# A minibinder against the helices and loops of orotate phosphoribosyltransferase

The surface this binder covered centered on a target helix lined with charged side chains, with loops on either side and a second helix nearby. The target was orotate phosphoribosyltransferase from a Planctomycetota bacterium, and the binder was a 69-residue miniprotein.

Target sequence: MNDLREGLKACVHEGPVTLASGKVSDFYVDGRLLTLDAQGSLLVGQAVLERVKALGATAVAGPTTGACPIVSAAGVLAAQEGLPLRLVYVRSQAKGHGMEKAVEGPPLTAEDKVLFVEDVVTSGGSLARAVERLRADTPATVIGALCLLDRQAGGAAALAEIGVELHALATRSDLDPSFQPPN

Starting binder: MYKNVDKIYELLSEFMDEEEKEDFLAEIKYFEDKGASDERAKRYQKFLALDVLYEDPEAMEEFRRIYNQ

Predicted starting complex, target first:
Amino acid sequence: MNDLREGLKACVHEGPVTLASGKVSDFYVDGRLLTLDAQGSLLVGQAVLERVKALGATAVAGPTTGACPIVSAAGVLAAQEGLPLRLVYVRSQAKGHGMEKAVEGPPLTAEDKVLFVEDVVTSGGSLARAVERLRADTPATVIGALCLLDRQAGGAAALAEIGVELHALATRSDLDPSFQPPN
Amino acid sequence: MYKNVDKIYELLSEFMDEEEKEDFLAEIKYFEDKGASDERAKRYQKFLALDVLYEDPEAMEEFRRIYNQ
Repeated sequence: MNDLREGLKACVHEGPVTLASGKVSDFYVDGRLLTLDAQGSLLVGQAVLERVKALGATAVAGPTTGACPIVSAAGVLAAQEGLPLRLVYVRSQAKGHGMEKAVEGPPLTAEDKVLFVEDVVTSGGSLARAVERLRADTPATVIGALCLLDRQAGGAAALAEIGVELHALATRSDLDPSFQPPN
Repeated sequence: MYKNVDKIYELLSEFMDEEEKEDFLAEIKYFEDKGASDERAKRYQKFLALDVLYEDPEAMEEFRRIYNQ
């Protein structure tokens, strides 16, 4: 796999899929086929680091668990370039010791500019909640979000409601020519 | 602190497994403990409802009815 776009296409399962909720979906993407692959992880990390530099981010954050390999890949590449970058993830579950430390990683300061990352964004609810938790726990500024795939199912609008622009490496329209985005 | 949280929980609980239900209650407590405004806590619950009710338009309509009271 030598191309990020081709890697994303390989993550797509076309046809009806029964989700964990019991619902049937016509379009299913398993981003882990890309993020949990050595070459895929390299490509993803490079894309994230490019966005970090473009936006001037000082930290990368993502919700557990799908974003964690993405955050780590960016961190390894940043270290190879000597670029300072703080890595954090935001727990999405309160199991165990509750939510008192939702943000895991080095402390973030008011001078930190955070780029959120995610593998696949559908409704955007999970990513938006992670942003809100980071804002509740830290004084950092969230300057944007980047996903590998935006399913064009409301996620950009959800993030825009909280003042966060969603960038995407690909959209469902990019990968599925028959798809008609909702109004 | 947040009005209608019990009604929202009842609606969402039909679409959540046991782990998701525990997470809902813990997340409400988290924002209460942080002193979040009613508006932020209410918006957070909407984001959870988006994930839970995404594929069910009737349930989403009922959620919006409760949410906007």

All structures here were computer models, and the effects on binding were predicted by scoring their interfaces, not measured. Each step mutated the working design, meaning the best binder so far. Mutated residues always belong to the binder, which faced the target mainly with its second and third helices.

## The charged face of the target helix

The first step changed Glu19 to Arg, Glu27 to Lys and Arg43 to Ala, and predicted affinity fell. Glu19 had hydrogen-bonded to the target's Gln93, Glu27 had formed salt bridges with its Arg129 and Arg133, and Arg43 with its Glu132. The variant had no reliable pose, but a lysine facing arginines was a plausible liability. The starting design stayed.

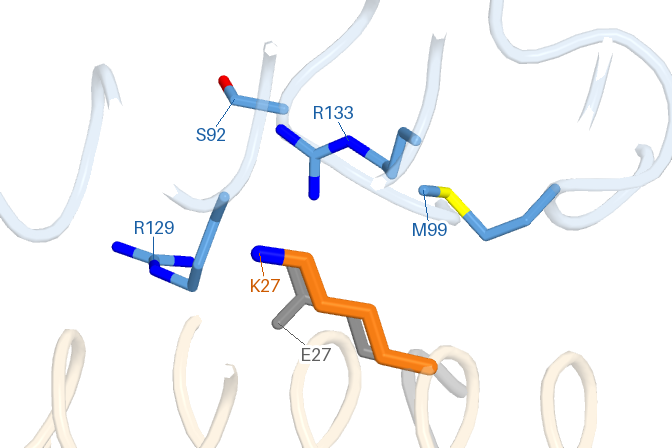
Glu27 to Lys, laid onto the earlier pose near Arg129 and Arg133, with the old side chain gray, the new one orange and target residues blue. Each close-up shows one of several predicted models, with close polar atoms joined by dashes; the text follows the consensus of the predictions, so the two can differ.

Glu27 to Ser, Phe47 to Val and Glu55 to Trp also lowered predicted affinity and were dropped. Phe47 had lain across the target's Gly125, Ala128, Arg129, Ala158 and Ile162, and Glu55 against its Lys23. Again the model could not place the binder with confidence. Serine lacks glutamate's charge and valine lacks the ring's reach, so either could have contributed.

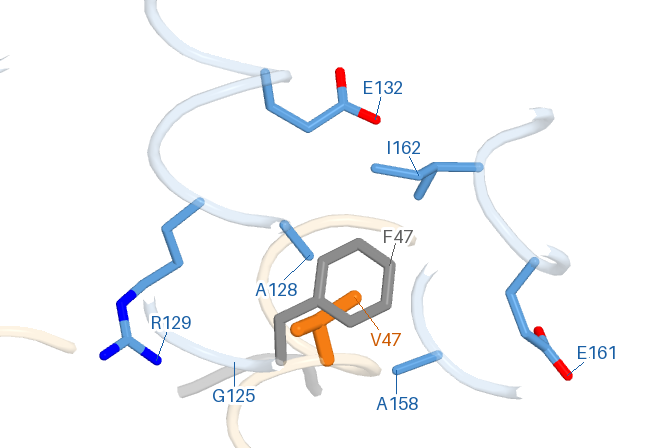
Phe47 to Val, with the target's Gly125, Ala128, Arg129, Ala158 and Ile162.

Ile28 to Met, in the second helix, raised predicted affinity and entered the working design. Neither side chain touched the target steadily, so the effect was presumably indirect. The pose shifted: Glu27 and Tyr30 reached the target's Ala94, while Glu19 left its Gln93 and Glu27 lost the bridge to its Arg129.

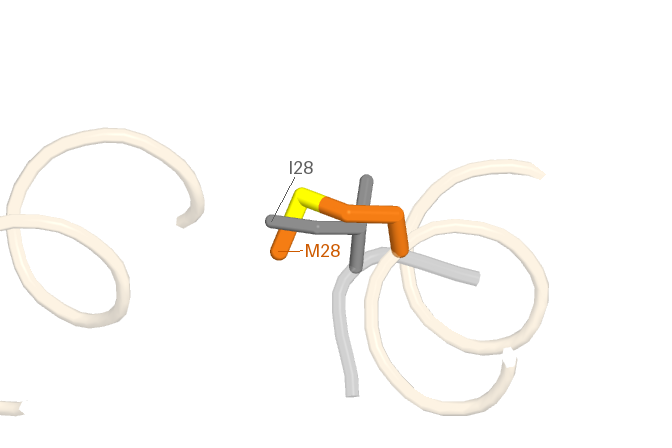
Ile28 to Met, with no target residue close enough to draw.

Next came Glu19 to Asp, Arg40 to Tyr, Asp51 to Asn and Glu55 to Lys. Predicted affinity was far lower, and none was kept. With no dependable pose, the cause was uncertain, but Asp51 had the most to lose. It had hydrogen-bonded to the target's Ser123 and the backbone of Gly125 and Ser126, and paired with Arg129. The start of a helix, with its exposed backbone NH groups, generally suits a carboxylate better than a neutral amide.

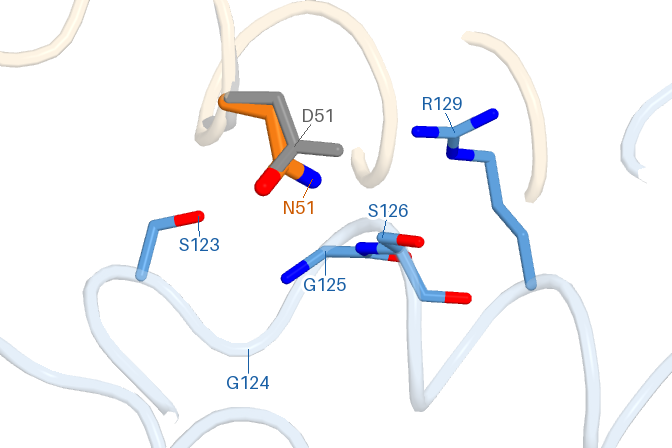
Asp51 to Asn, laid onto the earlier pose beside the target's Ser123, Gly125, Ser126 and Arg129.

With Lys46 to Asn, predicted affinity was lower, so lysine stayed. It had reached from the third helix to form a salt bridge with the target's Glu161, which the shorter, uncharged asparagine only grazed.

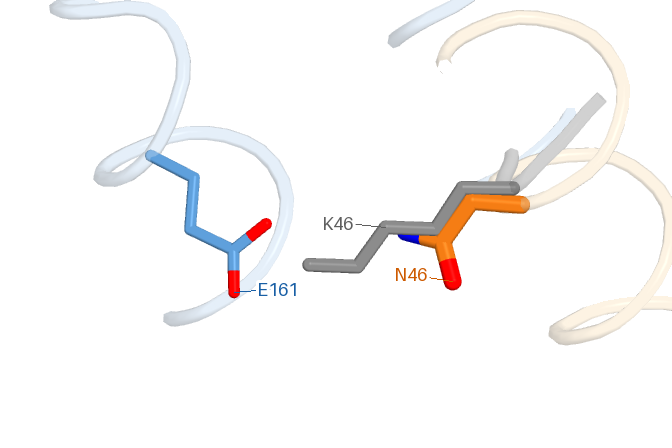
Lys46 to Asn, opposite the target's Glu161.

## Around the target's Arg129 and Arg133

Ala26 to Gly, Tyr30 to Phe, Leu48 to Phe and Val52 to Leu together gave higher predicted affinity and were carried forward. Tyr30 had hydrogen-bonded to the target's Arg133 and Asp137. In a shifted pose, Phe30 packed against both, along with Gln93, Ala102 and Ala136. Gly26 brushed the target's loop, Phe48 took over the contact with its Arg129, and Leu52 made no steady contact. Glu27 also recovered its bridge to Arg129, but no single mutation could be credited.

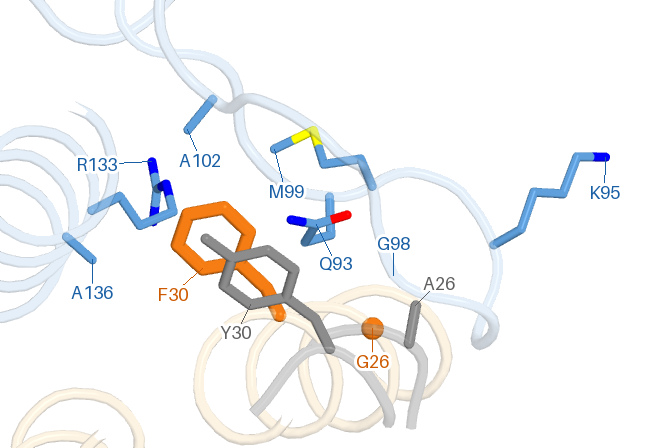
Tyr30 to Phe and Ala26 to Gly, with the target's Gln93, Lys95, Ala102, Arg133 and Ala136.

Predicted affinity rose again with Tyr44 to Val, which was adopted. Valine kept the packing on the target's Arg129 and Glu132 but gave up tyrosine's hydrogen bond to Arg133. That bond was evidently dispensable, and a compact side chain may have let the helices settle together better.

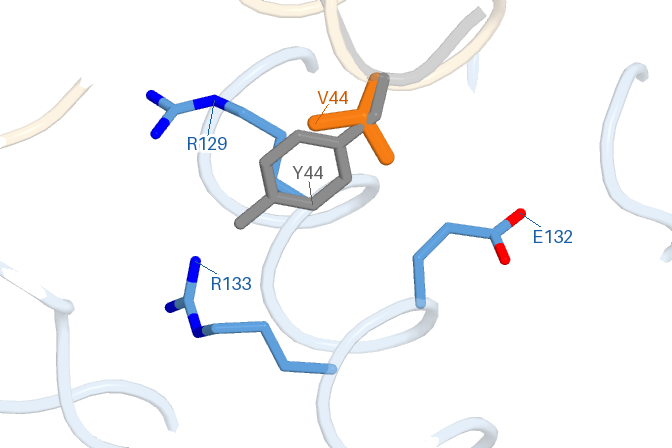
Tyr44 to Val, facing the target's Arg129, Glu132 and Arg133.

Phe47 to Gln with Phe48 to Glu brought a steep drop in predicted affinity and was discarded. Gln47 gained a hydrogen bond to the backbone of the target's Arg129, and Glu48 a salt bridge to its side chain. However, position 47 no longer reached the target's Ala158 and Ile162. The new polar contacts apparently could not repay the lost nonpolar packing.

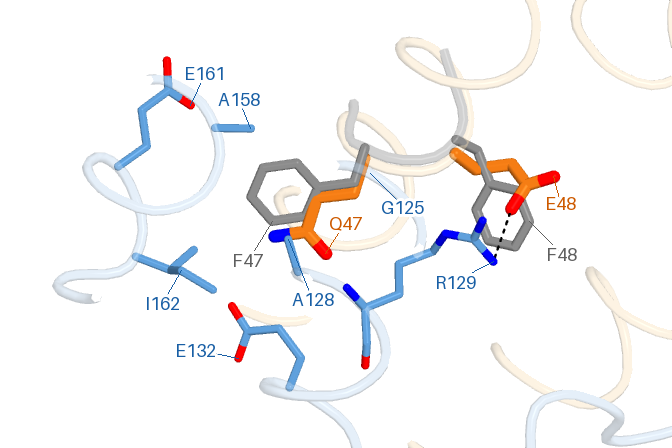
Phe47 to Gln and Phe48 to Glu, with the target's Ala128, Arg129, Ala158 and Ile162.

## The rim near the target's Ala136 and Ala94

Ala36 to Lys, in the loop between the binding helices, lowered predicted affinity and was not retained. Alanine had made no steady contact. The lysine packed on the target's Ala136 while the binder's Lys34 lost that contact, so it may merely have displaced a neighbor.

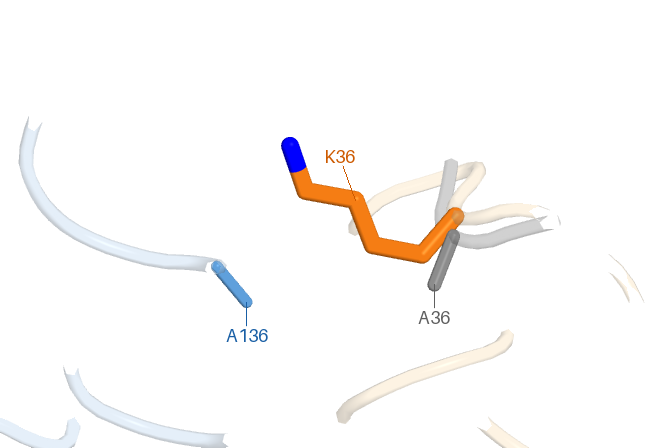
Ala36 to Lys, beside the target's Ala136.

The combination of Asp23 to Tyr, Val44 to Ile and Leu50 to Met had lower predicted affinity too, leaving the working design unchanged. Tyr23 rested on the target's Ser92, giving up aspartate's hydrogen bond to the Ala94 backbone. Ile44 packed as valine had, and Met50 touched the target's Ser123 and Ala158 more firmly. Arg43 also lost its bridge to the target's Glu132, and these polar losses may have outweighed the extra packing.

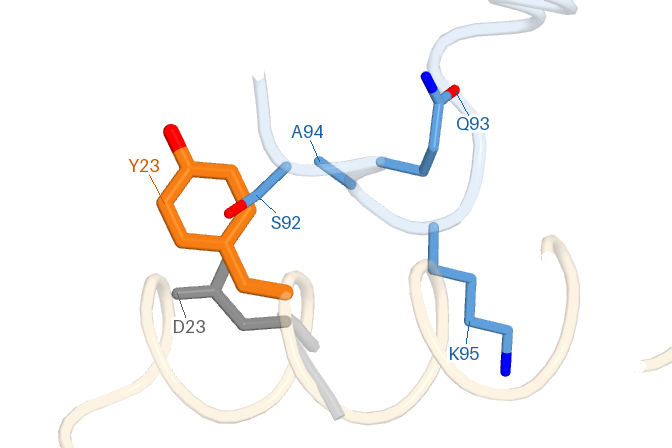
Asp23 to Tyr, along the target's loop from Ser92 to Lys95.

Arg40 to Val and Leu53 to Phe, both in the third helix, produced higher predicted affinity and joined the working design. Val40 hardly reached the target's Glu132, with which arginine had formed a salt bridge, and position 53 had no steady contact before or after. The contacts did not explain the gain.

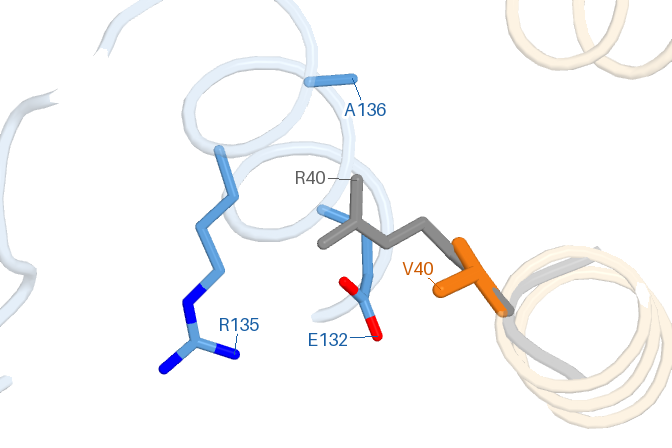
Arg40 to Val, near the target's Glu132, Arg135 and Ala136.

## The second helix's rings and the third helix's flank

Predicted affinity fell sharply with Phe30 to Lys, Phe31 to Leu and Val44 to Tyr, and the set was rejected. Lys30 traded broad packing for a salt bridge with the target's Asp137. Leu31 lost the ring's contacts with its Glu132, Arg133 and Ala136, while Tyr44 touched the same residues as valine. Losing the rings was a likely cause, though the step also reversed a favorable mutation at position 44.

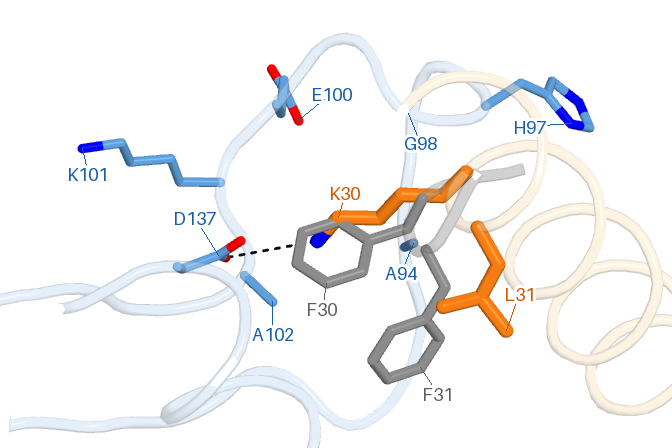
Phe30 to Lys and Phe31 to Leu, with the target's Glu100, Lys101, Ala102 and Asp137.

Lys46 to Gly left predicted affinity lower and was set aside. Like asparagine earlier, glycine lost the salt bridge to the target's Glu161, suggesting that this charge pair mattered.

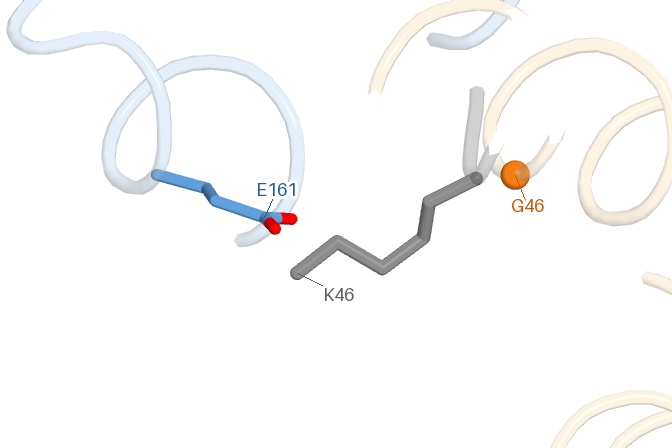
Lys46 to Gly, opposite the target's Glu161.

For Glu19 to Asp with Phe31 to Val, predicted affinity was much lower, and neither was kept. Glu19 had only skimmed the target's Ala94, and aspartate made no steady contact. Val31, like leucine before it, failed to reach the target's Glu132, Arg133 and Ala136, making the missing ring the likelier cause.

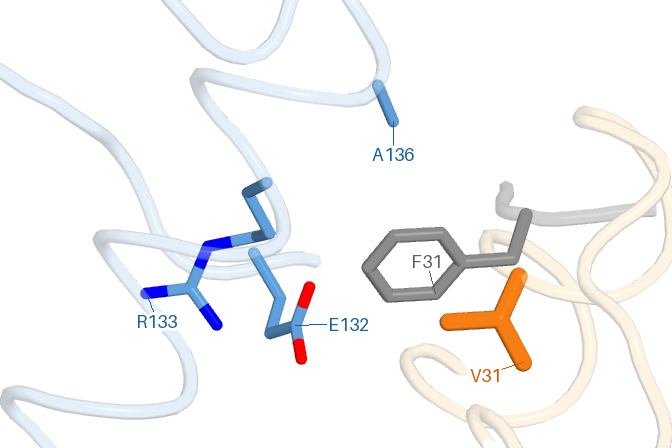
Phe31 to Val, facing the target's Glu132, Arg133 and Ala136.

Phe48 to Tyr left predicted affinity essentially unchanged, so phenylalanine remained. Tyrosine kept the packing on the target's Arg129 and added a hydrogen bond, but Glu27 lost its bridge to that same arginine. The changes may have canceled out.

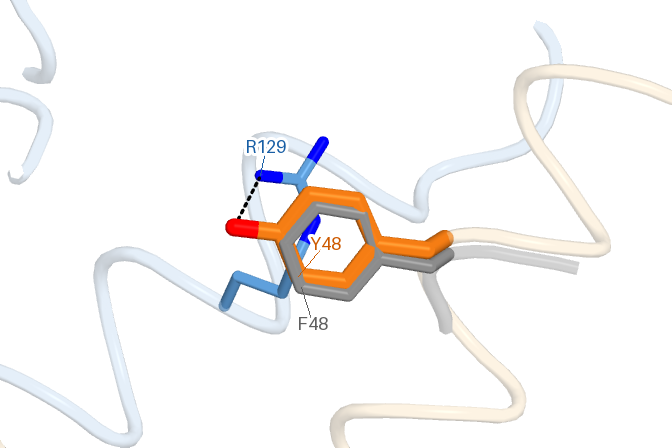
Phe48 to Tyr, against the target's Arg129.

## The target's loops at Thr122 and Gln93

Asp33 to Val, Phe48 to Val and Tyr54 to Trp raised predicted affinity and were all taken forward. Val33 loosened a contact with the target's Met99, and Val48 still packed on its Arg129. Just past the third helix, Trp54 kept tyrosine's contacts with the target's Thr122 and Ser123 and added Ala153. The larger ring may have helped, but it was not tested alone.

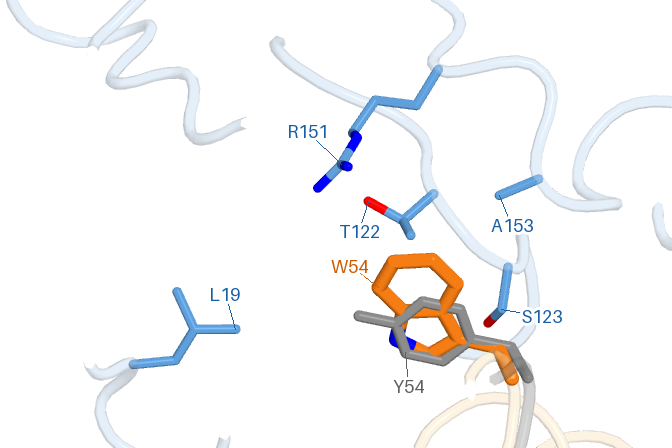
Tyr54 to Trp, with the target's Thr122, Ser123, Arg151 and Ala153.

Phe30 to Thr caused a large fall in predicted affinity and was dropped. The ring had spanned the target's Gln93, Glu100 to Ala102, Arg133, Ala136 and Asp137, whereas threonine touched only Ala94. The binder's Asp23 also lost its bonds to the target's Gln93 and Arg129. This lone mutation was the clearest sign that the site needed a large side chain.

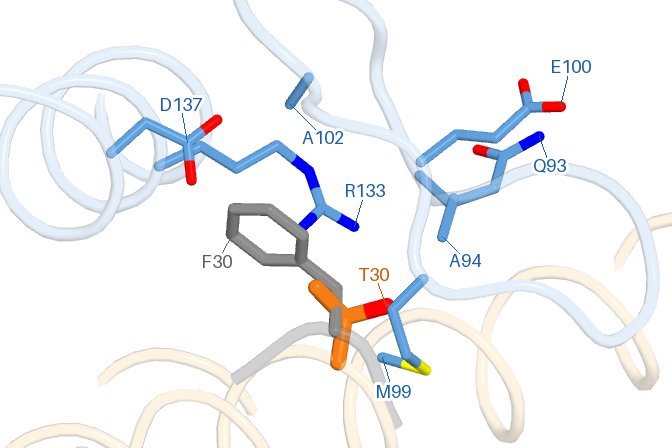
Phe30 to Thr, among the target's Gln93, Ala94, Ala102, Arg133 and Asp137.

## The whole interface

The best design overall was the one that acquired Val33, Val48 and Trp54. Its predicted affinity was far higher than the starting binder's, and its interface was modelled with confidence.

Final binder: MYKNVDKIYELLSEFMDEEEKEDFLGEMKFFEVKGASDEVAKRVQKFVALDLFWEDPEAMEEFRRIYNQ

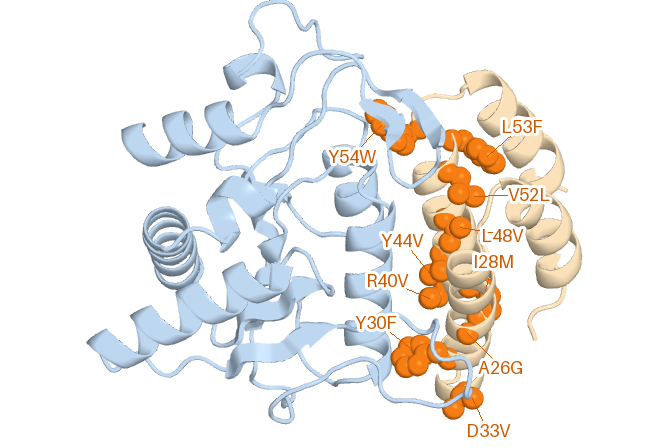
The final complex, with the target pale blue, the binder pale orange and side chains that differ from the start as orange spheres.

The predictions favored aromatic rings at binder positions 30, 31 and 47. Phe30 filled the space between the target's loop and helix, Phe31 covered the target's Glu132, Arg133 and Ala136, and Phe47 reached its Ala158 and Ile162. Valine suited position 44, and Trp54 and Val48 belonged to a favorable set. The evidence was firmest for positions 30 and 44, which were mutated alone.

Around that packing, the models favored matched charges: Asp23, Glu27 and Asp51 toward the target's Arg129, with Glu27 also reaching its Arg133 and Asp51 capping its helix, and Arg43 and Lys46 toward its Glu132 and Glu161. Of these, only Lys46 was tested in isolation. The predictions argued against removing those charges, placing lysine at position 36, or shrinking the rings at 30, 31 and 47, even in exchange for a new hydrogen bond or salt bridge.